The surface covered by this nanobody was a short loop carrying acidic, basic and hydrophobic side chains, together with the neighbouring strands, on an ArnR1-like winged helix-turn-helix domain-containing protein from Thermoprotei. Every structure and outcome described here came from computed predictions of the interface, and no affinity was measured.

Target sequence: MNPREKLLAMLKAMVDRLVSPSDVIASTGLPRYEVLAAFHVFEALGIVKRVYSRGNYRLYQLTEEGVKLLKALEKKGDIKIDVEEVSIEAQEGEATISVEA

Starting nanobody sequence: QVQLVESGGGLVQAGGSLRLSCAVSGRSLSDAGVGWFRQAPGKEREFVATIFWEIDVPLYADSVKGRFTISRDTAKNMVFLQMNSLKIEDTALYYCAVPLGYHNKRYNDPKDYDYWGQGTQVTVSS

Co-folded model of the target and the binder:
Amino acid sequence: MNPREKLLAMLKAMVDRLVSPSDVIASTGLPRYEVLAAFHVFEALGIVKRVYSRGNYRLYQLTEEGVKLLKALEKKGDIKIDVEEVSIEAQEGEATISVEA
Amino acid sequence: QVQLVESGGGLVQAGGSLRLSCAVSGRSLSDAGVGWFRQAPGKEREFVATIFWEIDVPLYADSVKGRFTISRDTAKNMVFLQMNSLKIEDTALYYCAVPLGYHNKRYNDPKDYDYWGQGTQVTVSS
Repeated sequence: MNPREKLLAMLKAMVDRLVSPSDVIASTGLPRYEVLAAFHVFEALGIVKRVYSRGNYRLYQLTEEGVKLLKALEKKGDIKIDVEEVSIEAQEGEATISVEA
Repeated sequence: QVQLVESGGGLVQAGGSLRLSCAVSGRSLSDAGVGWFRQAPGKEREFVATIFWEIDVPLYADSVKGRFTISRDTAKNMVFLQMNSLKIEDTALYYCAVPLGYHNKRYNDPKDYDYWGQGTQVTVSS
């Protein structure tokens, strides 16, 4: 499996499910270290969110951004990632704040 | 041998509240979610809410978020659905359901649930 196919498989395993990294390992057959490392990246980028944590047991849910990434990966072609800076704009009598990562 | 019995349905005015109950007997729920689904006449069953039993994690359909609350009583083996701010479109037959077997199943898909109650009717009038 190439890296894109691995990423797609992991994201598909989370659709409409609450999953631990172990659940994703079991359903995808991917190496444990790859799945664990991917979850760190997913959480850091907001692709997943932690919905439960007790001791070593953690459950995650795919976010709206995670679903967008999944849909983009299902299409052929390159993926564009736009990273925007935080900007603060003020207009007459109003202030508009845009927050970007 | 699994049995699910819903109760608490009835007629209520729009904006009102009802509390549904689901009593589950015949198995442990520690590895499962208990889901509420609803079906209006002429429509397919749709997801309302699920609670993962062991970890007490509720999940909701977007259409009911903020209005409905799912909870459970582990001592009584019961699940509850508190329905507030009811709308006419909430009128439906409400079912509780439990999946059996492998826990890697979709929580919002009726096809992934194996046991179903007979349902309790909720009717919202204007």

Numbering is sequential along each chain and follows no antibody scheme. In the starting model, CDR2 supplied hydrophobic contacts, with binder Phe52 and Leu59 against target Leu18 and binder Ile55 against target Tyr52. In CDR3, Asn104, Arg106, Tyr107 and Asn108 gathered around target Asp16 and Arg17, and Tyr107 also hydrogen-bonded to target Gln61. Each candidate was compared with the parent sequence, meaning the best design up to that point.

The first candidate combined Tyr102Trp and Asn104Gly in CDR3, and as a result predicted affinity increased. Tyr102 had made no steady contact, whereas the larger tryptophan reached target Leu59. Gly104 still hydrogen-bonded to target Arg17, using its backbone, although the bond from binder Tyr107 to target Gln61 disappeared. Either added hydrophobic burial or a more accommodating backbone could have helped, and both edits were carried forward.

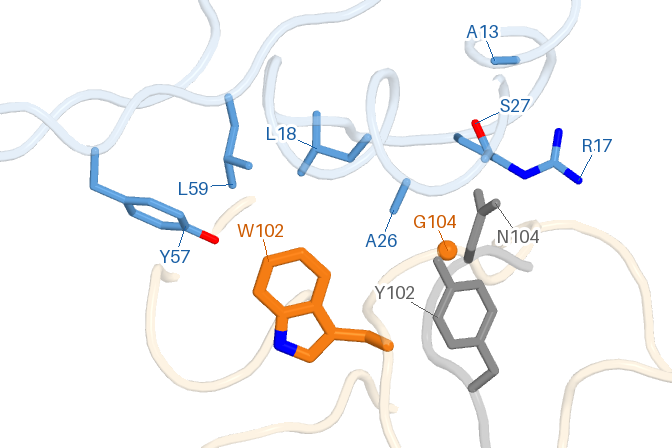
Tyr102Trp and Asn104Gly near target Arg17, Leu18 and Leu59, with old side chains gray, new ones orange and target residues blue. Here and below, any dashes link polar atoms that lie close in one sampled model; only those that persist from model to model count as bonds in the text.

As a variant of the parent sequence, the candidate with Phe52Glu and Ile55Val in CDR2 was a weaker predicted binder. Phe52 had rested on target Leu18 and Ile55 on target Tyr52, but the edited nanobody could not be placed with confidence. A carboxylate is a poor partner for leucine, which made Glu52 a reasonable suspect, though the edits were not separated.

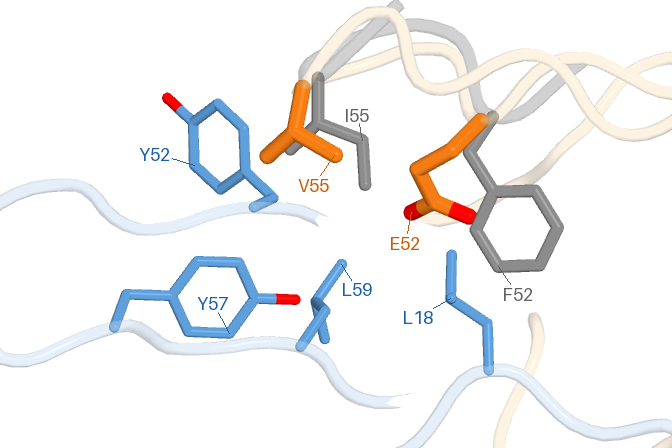
Phe52Glu and Ile55Val with target Leu18, Tyr52, Tyr57 and Leu59.

Computed affinity following His103Arg and Tyr107Trp in CDR3 turned out about the same. His103 had hydrogen-bonded to target Asp23 and leaned on target Tyr57; arginine formed a salt bridge to that aspartate but gave up the tyrosine. Trp107 retained the backbone hydrogen bond to target Asp16 and the packing against Asp16 and Arg17. This looked like an even exchange, and neither edit was kept.

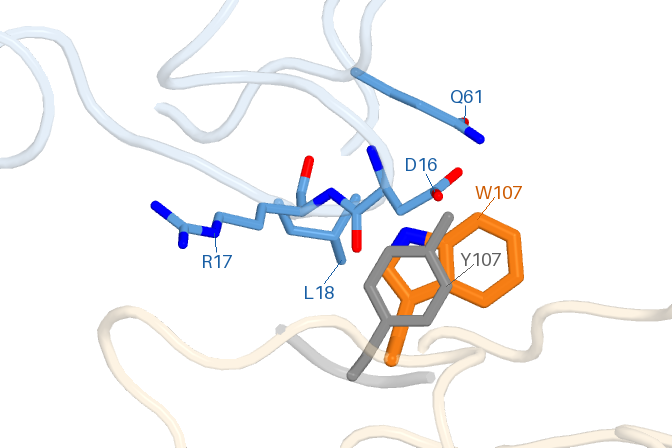
Tyr107Trp beside target Asp16, Arg17, Leu18 and Gln61.

Judged against the parent sequence, the candidate with Ile55Val and Val57Ile in CDR2 had a firmer modelled hold on the target. Val55 stayed against target Tyr52 and also met target Leu59, while Ile57 kept its predecessor's contact with target Leu18 and extended to target Val51. Shortening one branched side chain and lengthening the other probably matched the hydrophobic strand surface more closely. Both edits entered the parent sequence.

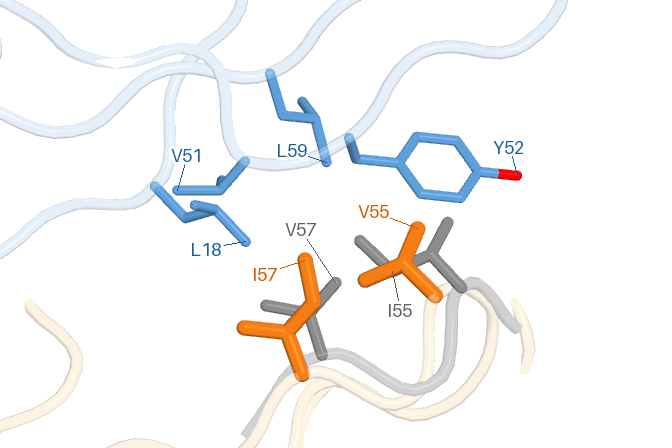
Ile55Val and Val57Ile with target Leu18, Val51, Tyr52 and Leu59.

The candidate carrying Phe52His in CDR2 and Asn108Leu in CDR3 showed greatly reduced predicted binding. No reliable pose emerged. Histidine offered target Leu18 a more polar ring than phenylalanine had, and leucine lacked the amide with which Asn108 could hydrogen-bond to target Asp16. Either mismatch might have been responsible, and the pair was discarded.

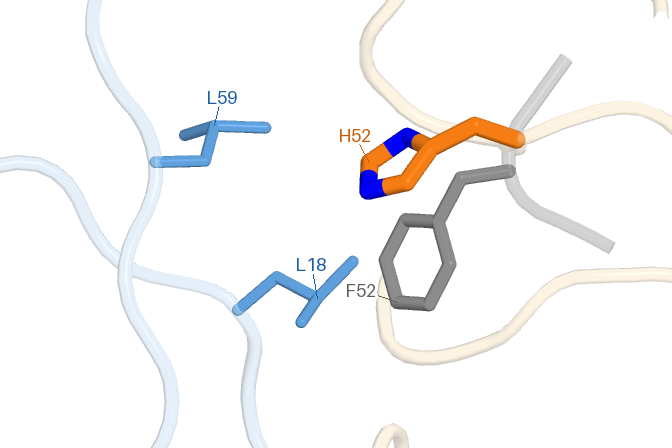
Phe52His near target Leu18 and Leu59.

According to the structural model, Gly104Arg with Arg106Trp in CDR3 sharply decreased binding. In the parent sequence, the Gly104 backbone bonded to target Arg17, and Arg106 lay along target Asp16 and Arg17 despite the nearby like charge. The candidate had no trustworthy docking arrangement and was dropped. Added bulk at either position may have kept CDR3 from settling against the target loop.

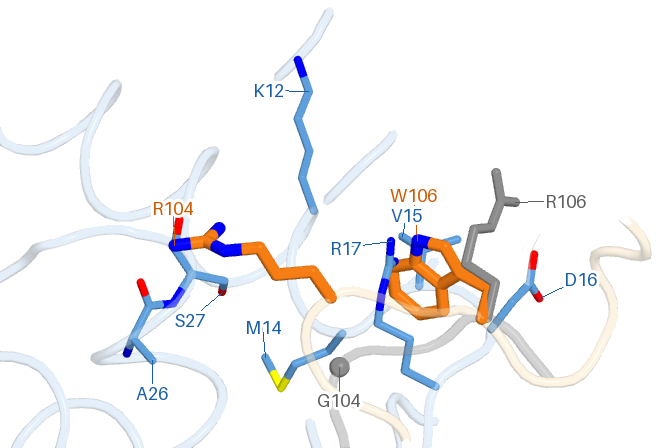
Gly104Arg and Arg106Trp laid onto the earlier design's pose, near target Val15, Asp16 and Arg17.

As a result of Phe52Leu and Tyr107Arg, predicted affinity fell steeply. Aromatic residues that had covered target Leu18 and the target's Asp16 and Arg17, respectively, were replaced together, and the binding mode became uncertain. The loss of flat packing surfaces, or another positive charge near target Arg17, could account for this. The parent sequence stood.

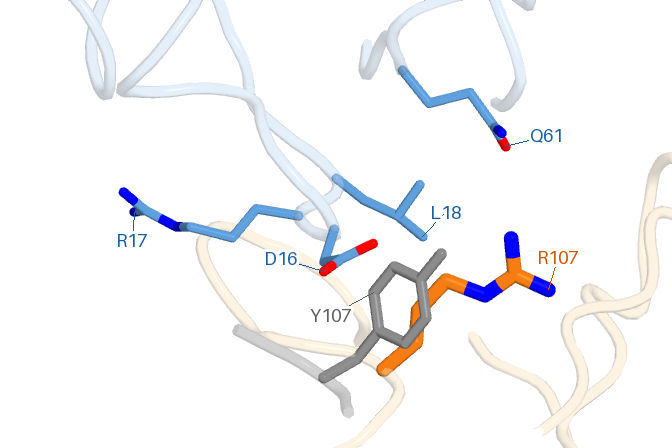
Tyr107Arg with target Asp16, Arg17, Leu18 and Gln61.

The single CDR3 edit Asp109Ser gave a weaker predicted binder than the parent sequence. Neither aspartate nor serine made steady contact with the target, so the contacts did not explain the loss. An effect on the shape of CDR3 was possible, and Asp109 was retained.

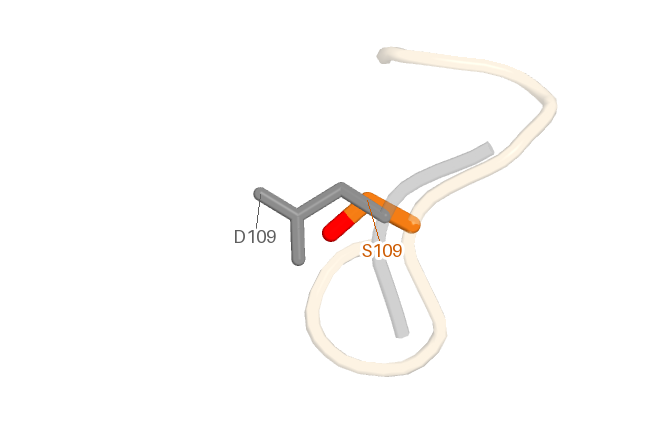
Asp109Ser, with no target residue close enough to be drawn.

Computed affinity following Gly33Ala in CDR1 turned out higher. This position had no consistent target contact before or after the edit. Alanine restricts the backbone more than glycine does and might have steadied the binding loops, but that was only an inference. Ala33 was carried forward.

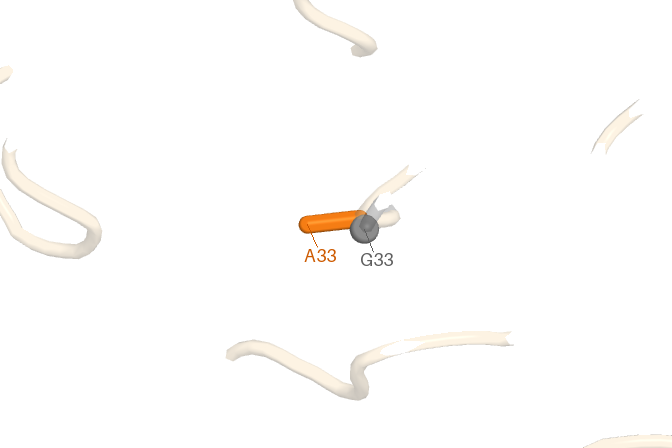
Gly33Ala, with no target residue near enough to appear.

Against the updated parent sequence, the candidate with Phe52Trp and Arg106Tyr had a far looser modelled hold. Phe52 had contacted target Leu18, and Arg106 target Asp16 and Arg17; their replacements could not be assigned dependable contacts. The indole may have been too large for its site, or tyrosine a poor substitute for a flexible cation beside the aspartate. Neither edit was adopted.

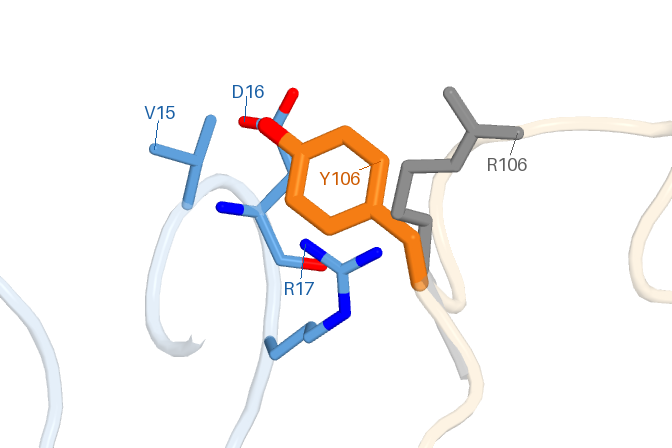
Arg106Tyr laid onto the earlier design's pose, beside target Val15, Asp16 and Arg17.

The Lys105Tyr candidate showed much lower predicted binding. In this CDR3 position, both lysine and tyrosine only grazed target Asp16 and Arg17. The visible difference lay elsewhere, as binder Trp102 lost the contact it had by then with target Leu18. This suggested that a peripheral residue could influence how the rest of the loop sat, and Lys105 stayed.

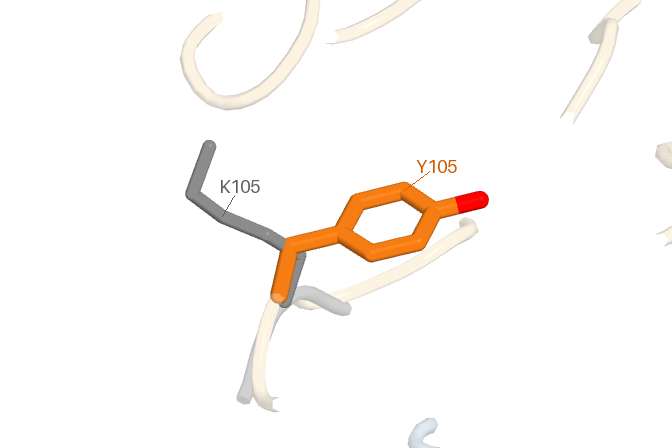
Lys105Tyr, with no target residue within drawing distance.

In the structural model, Leu59Pro in the binder's CDR2 greatly decreased binding. Both residues merely brushed target Gln61, but with proline the pose shifted. Binder Trp53 came against target Tyr52, while Val55 lost target Tyr52 and Leu59, and Ile57 lost target Val51. Proline constrains the backbone and removes an amide hydrogen, so it plausibly distorted the segment presenting those side chains. The edit was rejected.

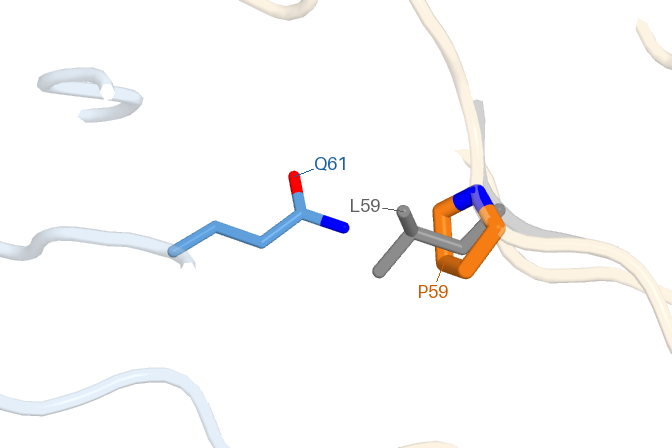
Leu59Pro near target Gln61, with the old binder laid onto the new pose.

With Ile57Asp in CDR2 and Gly104Ala in CDR3, expected affinity dropped a long way. Ile57 had been nestled against target Val51 and Tyr52, and the Gly104 backbone had bonded to target Arg17, but the candidate yielded no convincing complex. Burying a charge on that hydrophobic patch would be costly, and even a methyl group might have disturbed the loop at 104. Both edits were set aside.

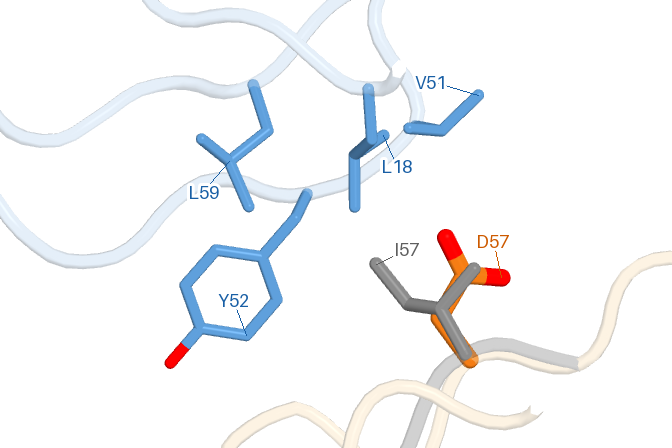
Ile57Asp laid onto the earlier design's pose, with target Leu18, Val51, Tyr52 and Leu59.

Val55Ile and Trp102Tyr, both returns to starting residues, made a much weaker predicted binder than the parent sequence. Ile55 kept target Tyr52 but lost target Leu59. Where Trp102 had spanned target Leu18 and Leu59, tyrosine only skimmed target Tyr57, and binder His103 also stopped packing against target Asp23. Covering the target's leucines therefore seemed important, although the cost could not be divided between the edits. Val55 and Trp102 remained.

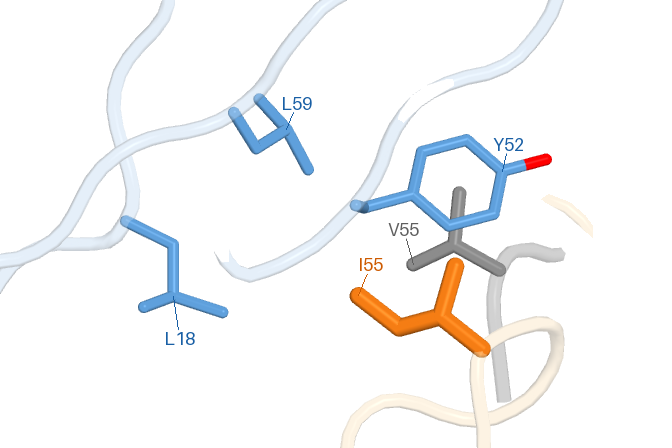
Val55Ile with target Leu18, Tyr52 and Leu59.

Predicted affinity following Phe52Tyr in CDR2 and Gly101Asp in CDR3 turned out higher. Binder Tyr52 sat on target Leu18 as phenylalanine had, and neither residue at 101 engaged the target steadily, so the contacts left the gain unexplained. Tyrosine evidently preserved the ring packing, but the benefit could have come from either edit. Both joined the parent sequence.

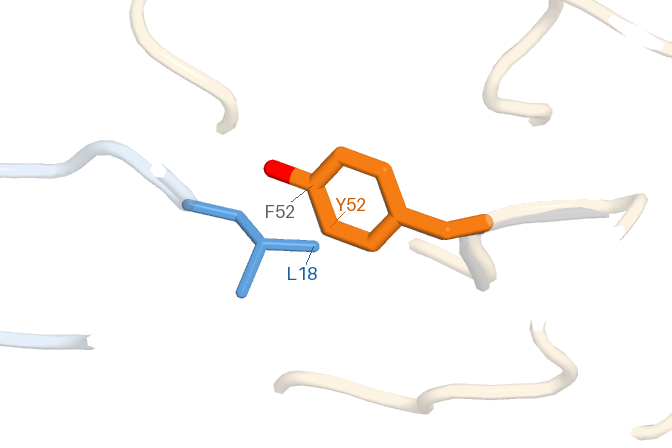
Phe52Tyr beside target Leu18.

Judged against that parent sequence, the Arg106Trp candidate's modelled hold was far looser. Arginine's packing along target Asp16 and Arg17 gave way to an unresolved binding mode. Because this edit came alone, it showed that tryptophan here was sufficient for a large loss, even though it removed a like charge near target Arg17. A slender, flexible cation probably suited the space beside target Asp16 better, and Arg106 was kept.

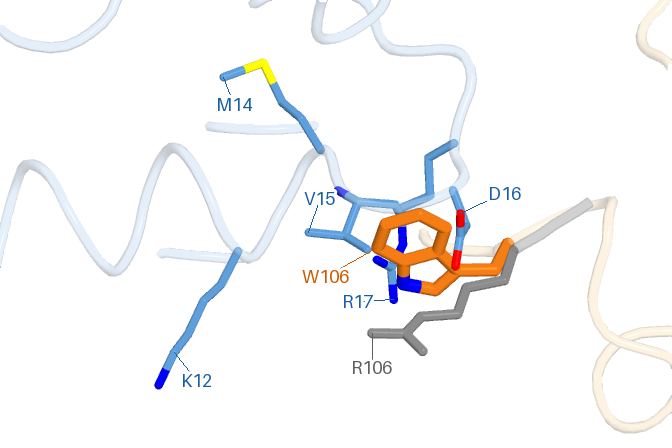
Arg106Trp laid onto the earlier design's pose, near target Val15, Asp16 and Arg17.

The candidate with Tyr52Arg and Tyr107Ile showed severely reduced predicted binding. Binder Tyr52 had covered target Leu18, and Tyr107 had lain against target Asp16 and Arg17, but no secure placement survived the edits. Arginine brought charge to a hydrophobic contact, while the beta-branched isoleucine may have hindered backbone pairing with target Asp16. Neither was retained.

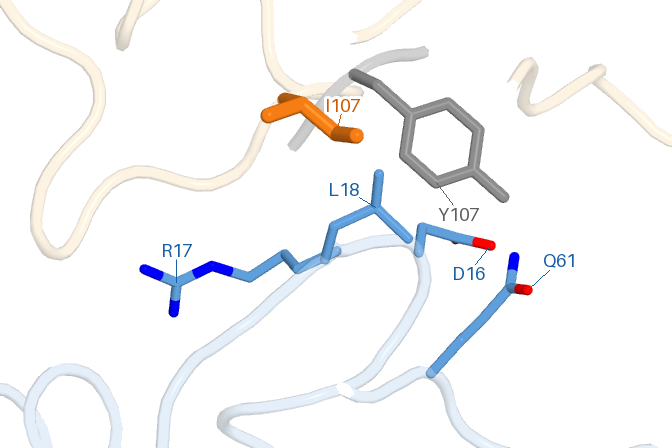
Tyr107Ile with target Asp16, Arg17, Leu18 and Gln61.

According to the structural model, Ile57Val left binding essentially unaffected. The shorter CDR2 side chain still touched target Tyr52 but no longer reached target Val51, so that contact appeared dispensable. This hinted that Ile55Val had mattered more in the earlier paired gain, although the surrounding sequence had since changed. The parent sequence kept Ile57.

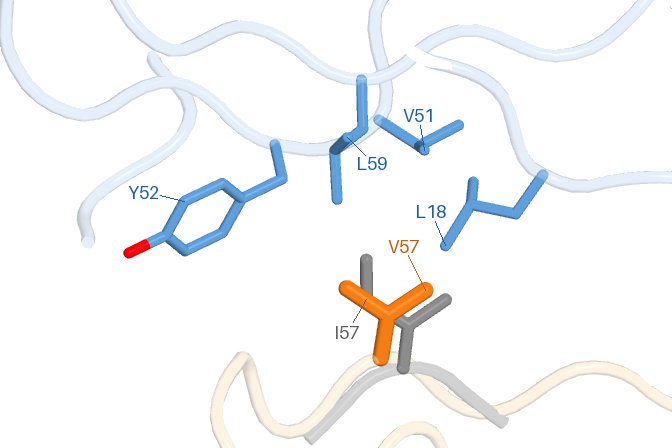
Ile57Val with target Leu18, Val51, Tyr52 and Leu59.

As a result of Ile57Asp and Arg106Tyr, computed affinity decreased greatly. Ile57 had met target Val51 and Tyr52, and Arg106 target Asp16 and Arg17, whereas the candidate could not be docked reliably. Each edit had already appeared in another strongly unfavorable pair. That was consistent with a misplaced charge at 57 and an ill-fitting ring at 106, but neither was tested alone, and both were discarded.

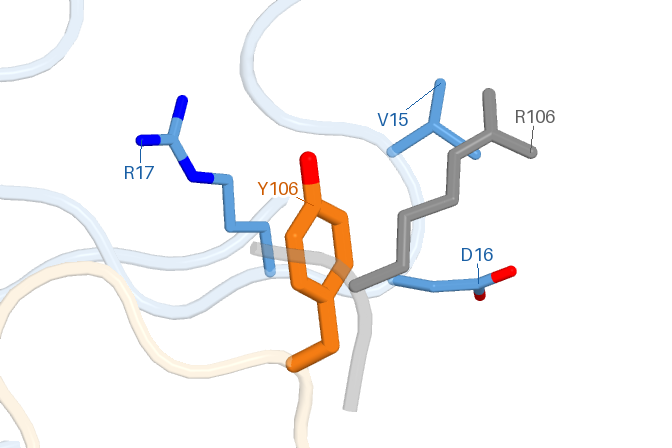
Arg106Tyr near target Val15, Asp16 and Arg17.

The best design overall carried Gly33Ala, Phe52Tyr, Ile55Val, Val57Ile, Gly101Asp, Tyr102Trp and Asn104Gly. It was predicted to bind far better than the starting nanobody, and its interface was modelled with confidence.

Final sequence: QVQLVESGGGLVQAGGSLRLSCAVSGRSLSDAAVGWFRQAPGKEREFVATIYWEVDIPLYADSVKGRFTISRDTAKNMVFLQMNSLKIEDTALYYCAVPLDWHGKRYNDPKDYDYWGQGTQVTVSS

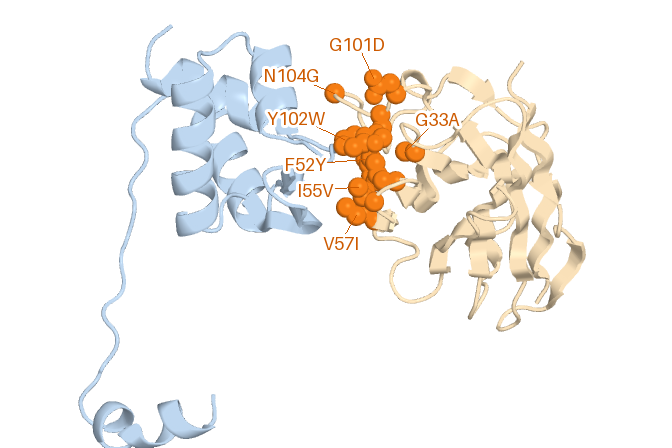
The whole final complex, with the target pale blue, the binder pale orange and side chains that differ from the start as orange spheres.

Taken together, the predictions favored close hydrophobic coverage of target Leu18, Tyr52 and Leu59. On the binder, that meant phenylalanine or tyrosine at 52, valine at 55, isoleucine or valine at 57, and tryptophan at 102. Against the polar part of the site, they favored a CDR3 with Gly104 offering its backbone to target Arg17, Arg106 lying along target Asp16 and Arg17, an aromatic residue at 107 pairing backbones with target Asp16, and Asn108 hydrogen-bonding to the same aspartate. Histidine at binder position 103, or apparently arginine, suited target Asp23. Among these preferences, the case for Arg106 was the most direct, since most others rested on paired edits.

The predictions disfavored aromatic rings at binder positions 105 and 106, proline at 59 and serine at 109. With less certainty, they also argued against charge at 52 or 57, other departures from a six-membered ring at 52, a side chain at 104, a nonaromatic residue at 107 and leucine at 108. They favored Ala33 and accepted Asp101, although neither held a steady target contact, so the residues behind the binding surface deserved as much care as those on it.